# Mutating a nanobody against a Mesorhizobium DUF6894 protein

The starting design is a nanobody with no reliably predicted position on its target, a DUF6894 domain-containing protein from Mesorhizobium. All structures and outcomes described here are computed, and none has been measured experimentally.

Target sequence, possibly a single domain: MTEADMPRYFFDSGDHQHLVEDNTGLECEGIEAARNAAVEGLTELAKDELKGPDGQQLIMDIRDESGRKVLRLRLSLVIEPLEVNAVSPTSNEDETRRRG

Starting nanobody: QVQLQESGGGLVQAGGSLRLSCTTSGFVDGVLGQSWFRQAPGEEREFVGRIYIIFVRTRYADSVKGRFTISRDNAKNTFYLQMNSLKTEDTAVYYCAARLPGEPPPYWGQGTQVTVSS

Backbone model:
């Protein structure tokens, strides 16, 4: 376990209107480790931020030490009522059917 | 293994201030977030606030917003809860909690008693 050469990654997070810049960062053994940390951090943030009945989207950008954005994560919550014939959804339902 | 130790609890008059500390031991790199919870006698444990280690973010319960502040020691392993303008309803056992990447259950401290007298 060597800490001398662990790269540092930065995790900017928010929604599509406002990202908060991370100027502290976290040392990770590489981009895969940074991605895993981002996934866990984004899900933790979602527990606090995705509180509404309609769902929301959270975004996280990973930057490397050079300041370059190397990965973007999006976490979306879509809440769909199960009462058939009450709603005519268009965009989200169409995407779901194509994956089937 | 991560172990958490709260300190700084005690008796304080309403309107006063108190600072709690949470010292972590064991592996600290990768701690996702540190939270404070409190539990008054006969009540359910309630969220007080959280600092997200890999984000520049804090979050507080509405009941303490503007009065309580979470911060972290530069050296690494200590988190603080600065409590200002204390009220008698802030009387509770305060618990430190922390999460690590890949370890779903949070780690909890033993708690420290805060008593606010009128």
């Amino acid at each position: 376990m060597t800490e001398a050469d662990m790269p540092r990654y930065f995790f900017d997070s928010g929604d599509h209107q406002h990202l908060v810049e991370d100027n502290t960062g976290l040392e990770c053994e590489g981009i895969e480790a940074a991605r895993n940390a981002a996934v866990e951090g984004l899900t933790e943030l979602a527990k606090d931020e995705l509180k509404g009945p309609d769902g929301q989207q959270l975004i996280m950008d990973i930057r490397d030490e050079s300041g370059r954005k190397v990965l973007r994560l999006r976490l979306s919550l879509v809440i769909e009522p199960l009462e058939v014939n009450a709603v005519s959804p268009t965009s989200n339902e169409d995407e779901t059917r194509r994956r089937g | 293994q991560v172990q958490l130790q709260e300190s700084g609890g005690g008796l304080v008059q309403a309107g006063g201030s108190l600072r709690l500390s949470c010292t972590t031991s064991g592996f600290v790199d990768g701690v996702l977030g540190q939270s404070w919870f409190r539990q008054a006698p006969g009540e359910e444990r309630e969220f007080v606030g959280r600092i997200y280690i890999i984000f520049v973010r804090t979050r507080y319960a509405d009941s303490v917003k503007g009065r309580f502040t979470i911060s972290r020691d530069n050296a690494k392993n200590t988190f603080y809860l600065q409590m200002n303008s204390l009220k008698t309803e802030d009387t509770a056992v305060y618990y430190c909690a922390a999460r690590l990447p890949g370890e779903p259950p949070p780690y909890w401290g033993q708690g420290t008693q805060v008593t606010v007298s009128s």

Numbering runs sequentially along each chain and follows no antibody scheme. Mutated residues are the nanobody's, and the partners they contact are the target's.

1. D29Y in CDR1 and R99K in CDR3 replace residues with no assignable contacts. Predicted binding is essentially unchanged. The nanobody still lacks a defined position, and the starting design remains the running best.

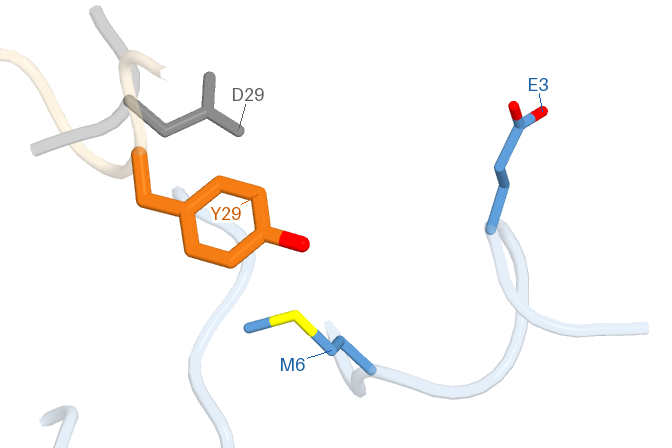
D29Y is shown with target Glu3 and Met6, with the old side chain gray, the new one orange and target residues blue. Throughout, dashed lines are the polar contacts of just the one model drawn; only those that persist from model to model count as bonds in the text.

2. R50K, F55G and R57N alter CDR2, again at residues without defined partners. Predicted binding is stronger, and this mutant becomes the running best. The nanobody now settles into place: Lys50 forms a salt bridge with helical Glu44, Gly55 grazes Phe11, Ser13 and Met60 on the target's strands, and Asn57 brushes Ser13 and Leu45. Shedding bulk may let the loop approach, though no single mutation can be credited.

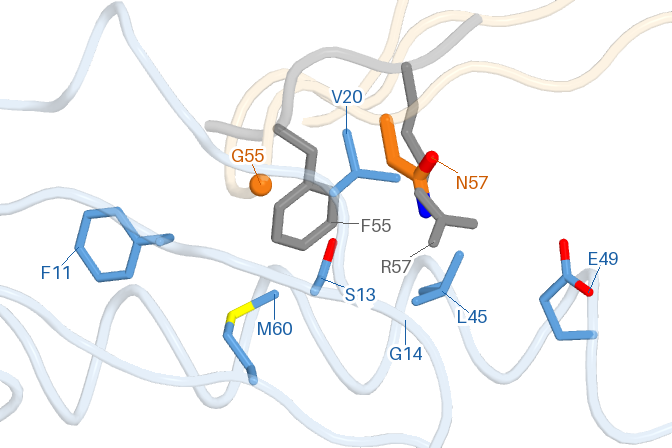
F55G and R57N are shown with target Phe11, Ser13, Leu45 and Met60.

3. K50R changes the lysine paired with Glu44, while P101F and G102S change CDR3 residues without lasting contacts. Predicted binding is far weaker, and the defined position is lost. Arginine's broad charged group may fit poorly where lysine sits, but the CDR3 mutations could contribute.

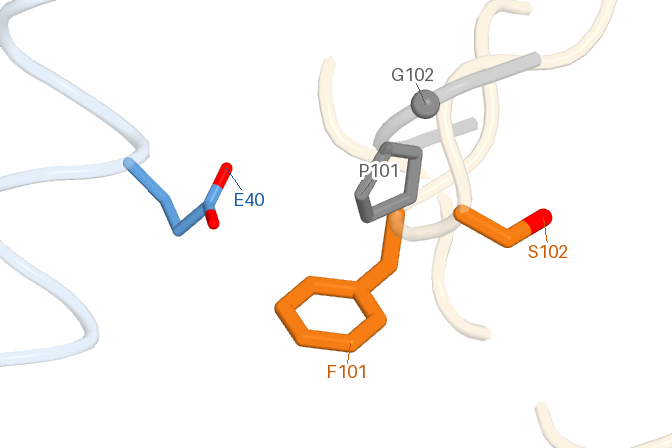
P101F and G102S are overlaid on the earlier design's pose, with target Glu40.

4. K50N replaces the same lysine, and G55A adds a methyl group beside target Phe11, Ser13 and Met60. The pair weakens predicted binding and leaves the placement uncertain. Either the missing charge or crowding against the strands could be responsible.

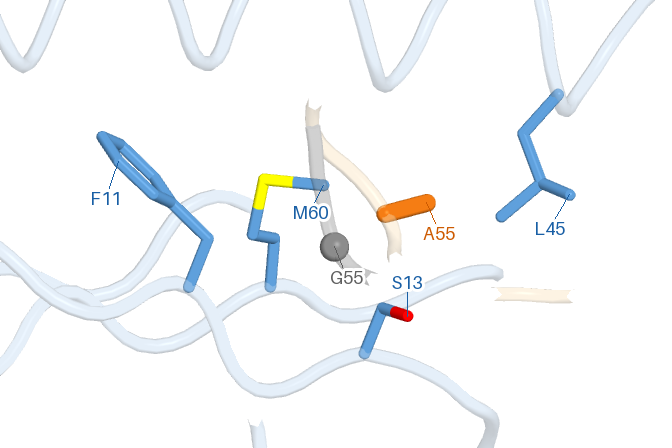
G55A is shown with target Phe11, Ser13, Leu45 and Met60.

5. V56S replaces a CDR2 valine resting against Asp22 in a target loop, and G102S replaces a glycine with no regular partner. Predicted binding strengthens, and both mutations are carried forward. Ser56 hydrogen-bonds to Asp22, Asn57 bonds to Ser13 and meets Val20, and Lys50 now lies against Glu44. A hydroxyl plausibly suits the carboxylate better than valine's methyl groups, while Ser102 remains unengaged.

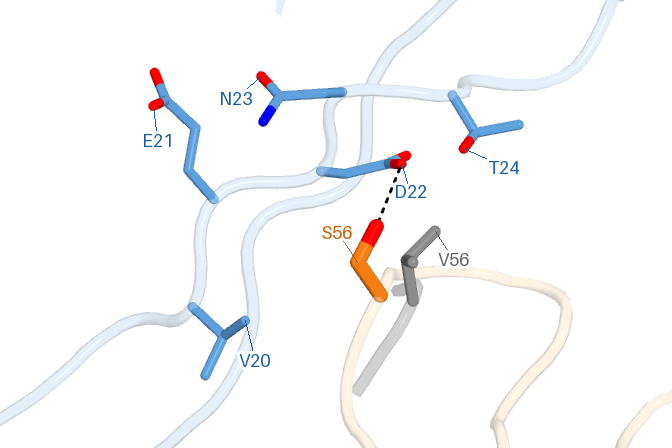
V56S is shown with target Val20 through Thr24.

6. G30R adds a side chain at an unengaged CDR1 position, and I54V shortens a CDR2 residue nestled against Phe11, Ala37, Gly41 and Met60. Predicted binding hardly moves, so the running best stands. Arg30 forms a salt bridge with Glu40, and Val54 keeps isoleucine's partners and adds Leu26, with no evident benefit from these extra contacts.

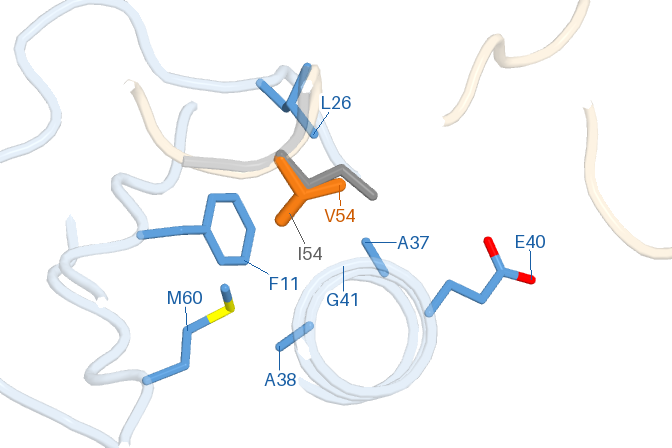
I54V is shown with target Phe11, Leu26, Ala37, Gly41 and Met60.

7. I54V, at that same hydrophobic patch, is paired with P101F, whose proline skims Glu40. The result is weaker predicted binding. Val54 retains its partners and Phe101 lies against Ala37 and Glu40, but Ser56 loses its packing with Asp22. The ring may disturb how the nanobody sits, although its effect is not isolated.

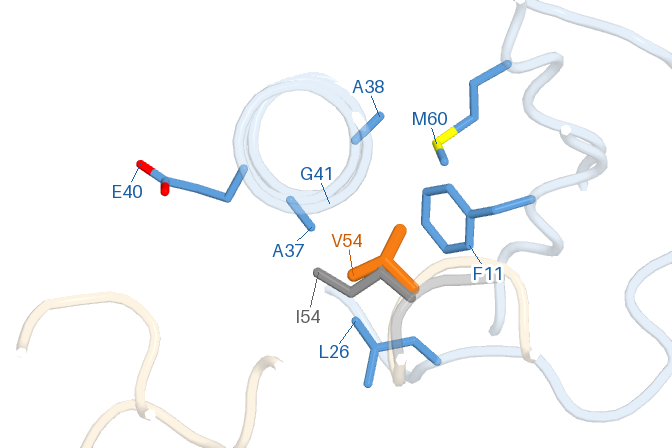
I54V is shown with target Phe11, Ala37, Gly41 and Met60.

8. Y52V removes a CDR2 tyrosine that covers helical Glu44, Leu45 and Asp48 and hydrogen-bonds to Asp48. I54P alters the residue on the hydrophobic patch, and N57R the one touching Ser13, Val20 and Leu45. Predicted binding weakens. Val52 meets Gly41 and Glu44, Pro54 loses Met60, and Arg57 pairs with Glu49. The nanobody shifts and Ser56 loses its hydrogen bond, suggesting that the reshaped loop fits less well.

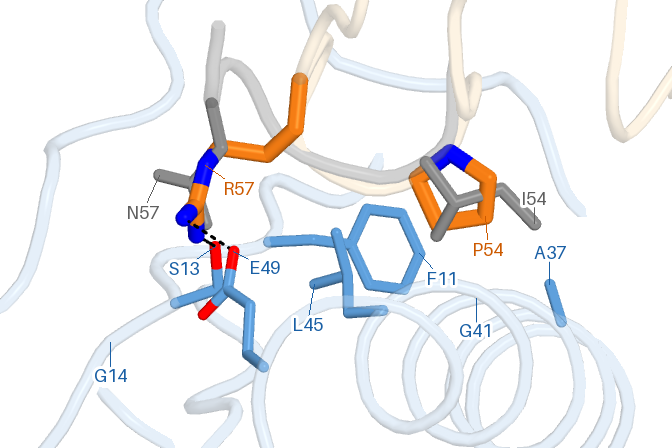
I54P and N57R are shown with target Phe11, Ser13, Ala37 and Glu49.

9. V31I changes an unengaged CDR1 residue, and Y52I replaces the tyrosine bonded to Asp48. This mutant is predicted to bind more weakly. Ile31 finds no partner, and Ile52 keeps Glu44 and Leu45 but not Asp48. Lys50 also parts from Glu44, so uncompensated polar losses may explain the decline.

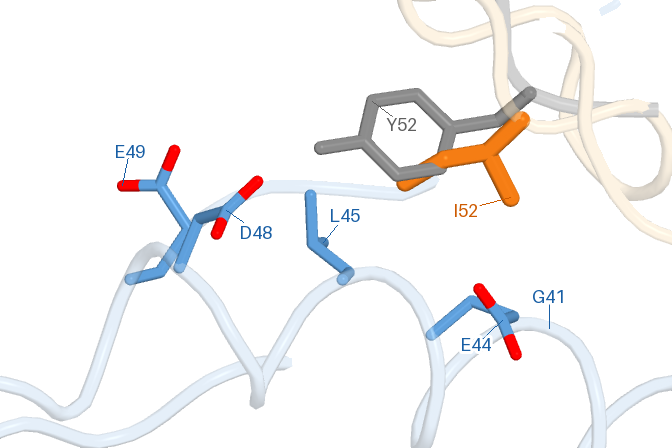
Y52I is shown with target Glu44, Leu45 and Asp48.

10. S56A and N57T replace the residues hydrogen-bonded to Asp22 and Ser13, respectively. Weaker predicted binding follows. Ala56 touches Asp22 without bonding, and Thr57 keeps Ser13 and Leu45 but loses Val20. Removing serine's hydroxyl is a likely cost, even though nanobody Asn74 gains contact with target Thr24.

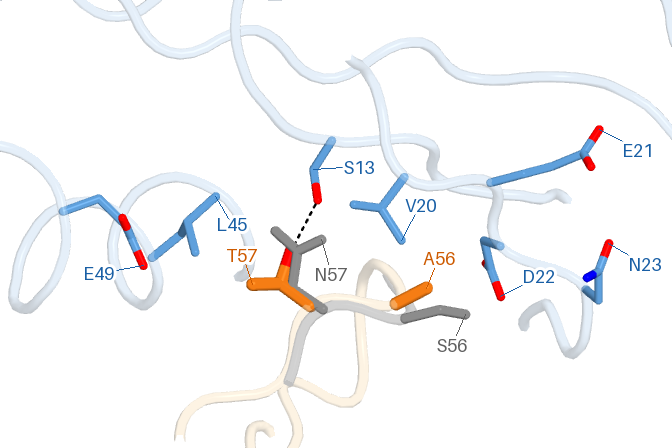
S56A and N57T are shown with target Ser13, Val20, Asp22 and Leu45.

11. Y52K replaces the tyrosine lying on the target helix, and R59S removes a CDR2 arginine paired with Asp48 and Glu49. Predicted binding is weaker. Lys52 forms a salt bridge with Asp48 but gives up Leu45, Ser59 has no lasting contact, and Lys50 leaves Glu44. New nanobody framework contacts with target Arg8 and Gly25 apparently cannot offset these losses.

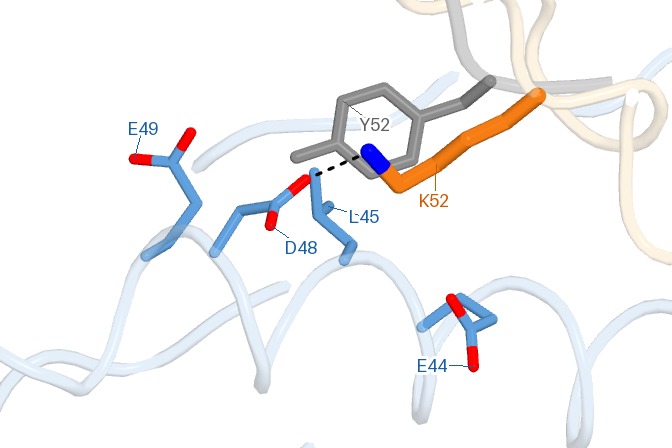
Y52K is shown with target Glu44, Leu45, Asp48 and Glu49.

12. G30R, Y52I and I54V together change the unengaged glycine, the tyrosine bonded to Asp48 and the isoleucine on the hydrophobic patch. Predicted binding is stronger, giving a new running best. Arg30 reaches Leu26 and pairs with Glu40, Ile52 rests on Glu44 and Leu45, and Val54 covers Phe11, Ala37 and Gly41. Nanobody Arg72 bonds to the target's Gly25 backbone, while Lys50 exchanges Glu44 for Asp48. Only Y52I distinguishes this from mutant 6, yet it also appears in mutant 9, so its value seems to depend on the accompanying mutations.

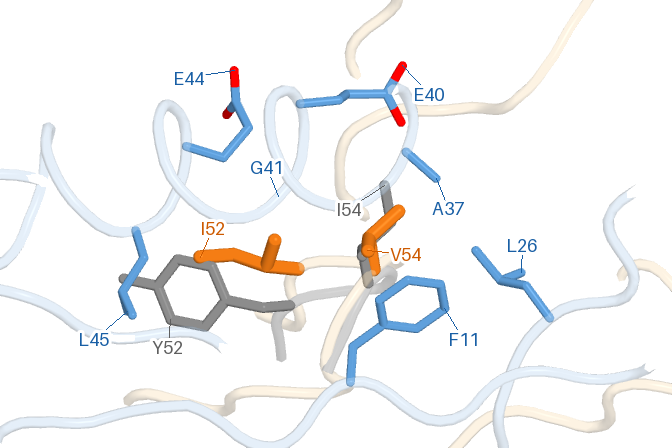
I54V and Y52I are shown with target Phe11, Ala37, Gly41, Glu44 and Leu45.

13. G33V in CDR1 and P101F in CDR3 enlarge residues that currently lack regular partners. Predicted binding stays level, and neither is kept. Val33 meets Glu44, and Phe101 covers Leu26, Ala37 and Glu40. These gains may be cancelled because Arg30 loses Leu26 and Glu40, and nanobody Asp29 approaches the similarly charged target Glu27.

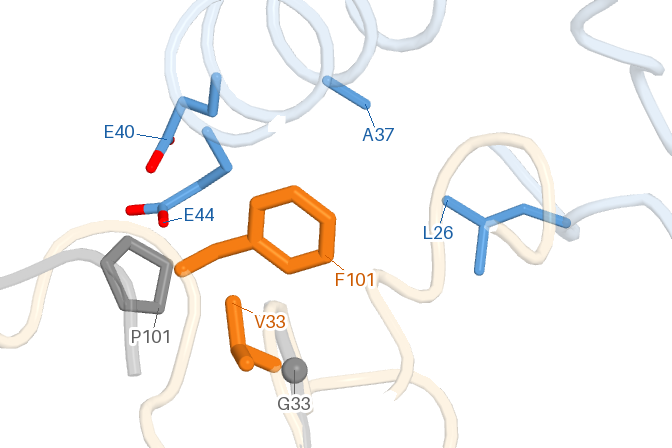
P101F and G33V are shown with target Leu26, Ala37, Glu40 and Glu44, with the old binder overlaid on the new pose.

14. K50R replaces the lysine now paired with Asp48, and P101F the unengaged proline. Predicted binding becomes much weaker. Arg50 keeps the salt bridge and Phe101 touches Glu40, while Arg30 again loses its partners. These contacts do not explain so large a fall, but comparison with mutants 3 and 13 casts suspicion on Arg50.

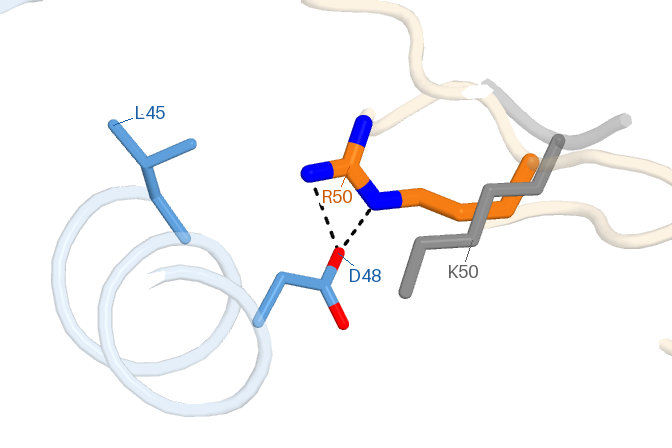
K50R is shown with target Leu45 and Asp48.

15. G33V replaces an unengaged glycine, and N57R an asparagine that bonds to Ser13 and touches Leu45. With stronger predicted binding, this mutant becomes the running best. Val33 rests on Glu44. Arg57 bonds to the side chain and backbone of Ser13, lies along Val20 and Leu45, and pairs with Glu49, although Arg30 loses its salt bridge. Arginine's length and charge seem suited to spanning strand and helix, though it did not suffice in the starting design or mutant 8.

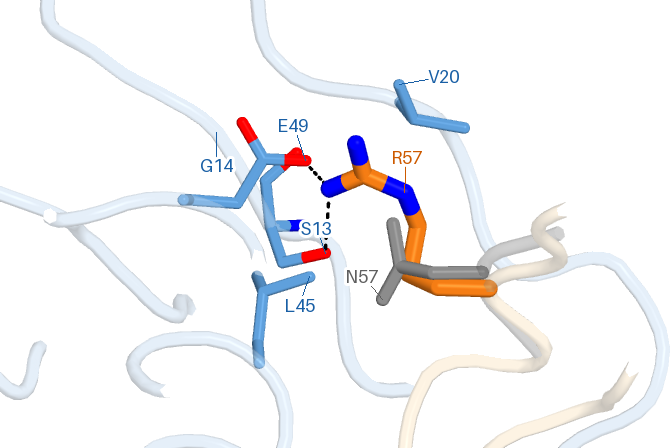
N57R is shown with target Ser13, Val20, Leu45 and Glu49.

16. I52W enlarges the residue on Glu44 and Leu45, and R57N shortens the one spanning Ser13 and Glu49. Predicted binding weakens sharply. Trp52 adds contact with Asp48 and a bond to the Glu44 backbone, but Asn57 keeps only a bond to Ser13, and nanobody Arg59 no longer lies against Asp48. Losing arginine's reach probably matters, and tryptophan may also crowd its neighbours.

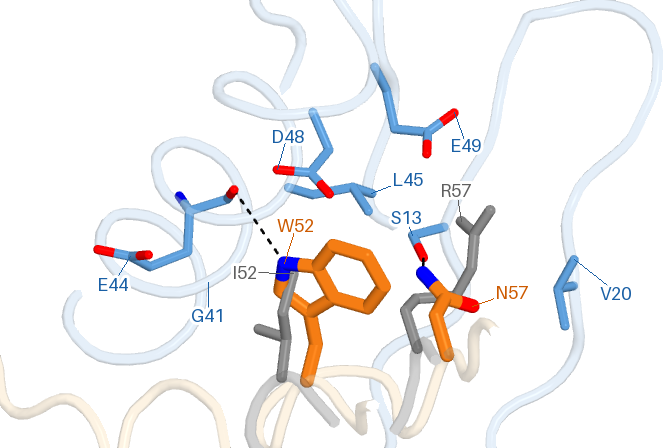
R57N and I52W are shown with target Ser13, Glu44, Leu45, Asp48 and Glu49.

Mutant 15 is the best design overall, with far stronger predicted binding than the start and a confidently modelled interface. It carries G30R, G33V, R50K, Y52I, I54V, F55G, V56S and G102S, with position 57 restored to arginine.

Final nanobody: QVQLQESGGGLVQAGGSLRLSCTTSGFVDRVLVQSWFRQAPGEEREFVGKIIIVGSRTRYADSVKGRFTISRDNAKNTFYLQMNSLKTEDTAVYYCAARLPSEPPPYWGQGTQVTVSS

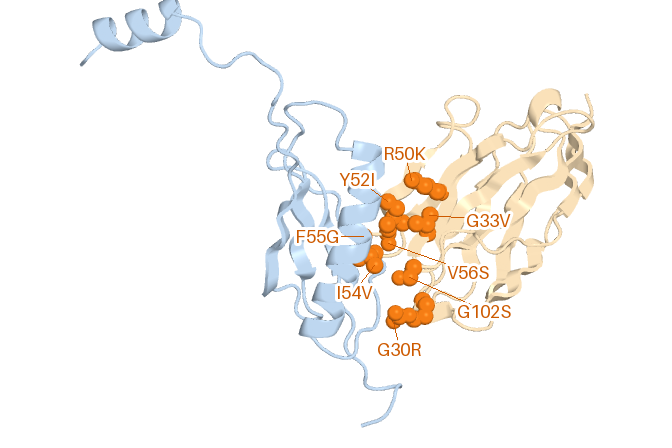
The whole final complex shows the target in pale blue and the nanobody in pale orange, with side chains that differ from the start as orange spheres.

The predictions favor a binder whose CDR2 spans the target's acidic helix and neighbouring strands. Positive side chains meet the helix: Lys50 and Arg59 pair with target Asp48, Arg57 with Glu49, and CDR3's Arg99 with Glu44. Aliphatic residues supply the packing, with Leu32, Val33 and Ile52 around target Glu44, and Val54 on the patch formed by Phe11, Ala37 and Gly41. Hydrogen bonds run from Ser56 to target Asp22, from Arg57 to Ser13, and from framework Arg72 to Gly25. Glycine is favored at binder position 55, beside the strands.

The predictions argue against arginine or asparagine at binder position 50, proline at 54, and removal of the Ser56 hydroxyl or the Arg59 charge. Valine, lysine and tryptophan at 52 all accompany weaker predicted binding, and Phe101 never accompanies a gain. Because these mutations were tested in combination, each caution may depend on the surrounding sequence.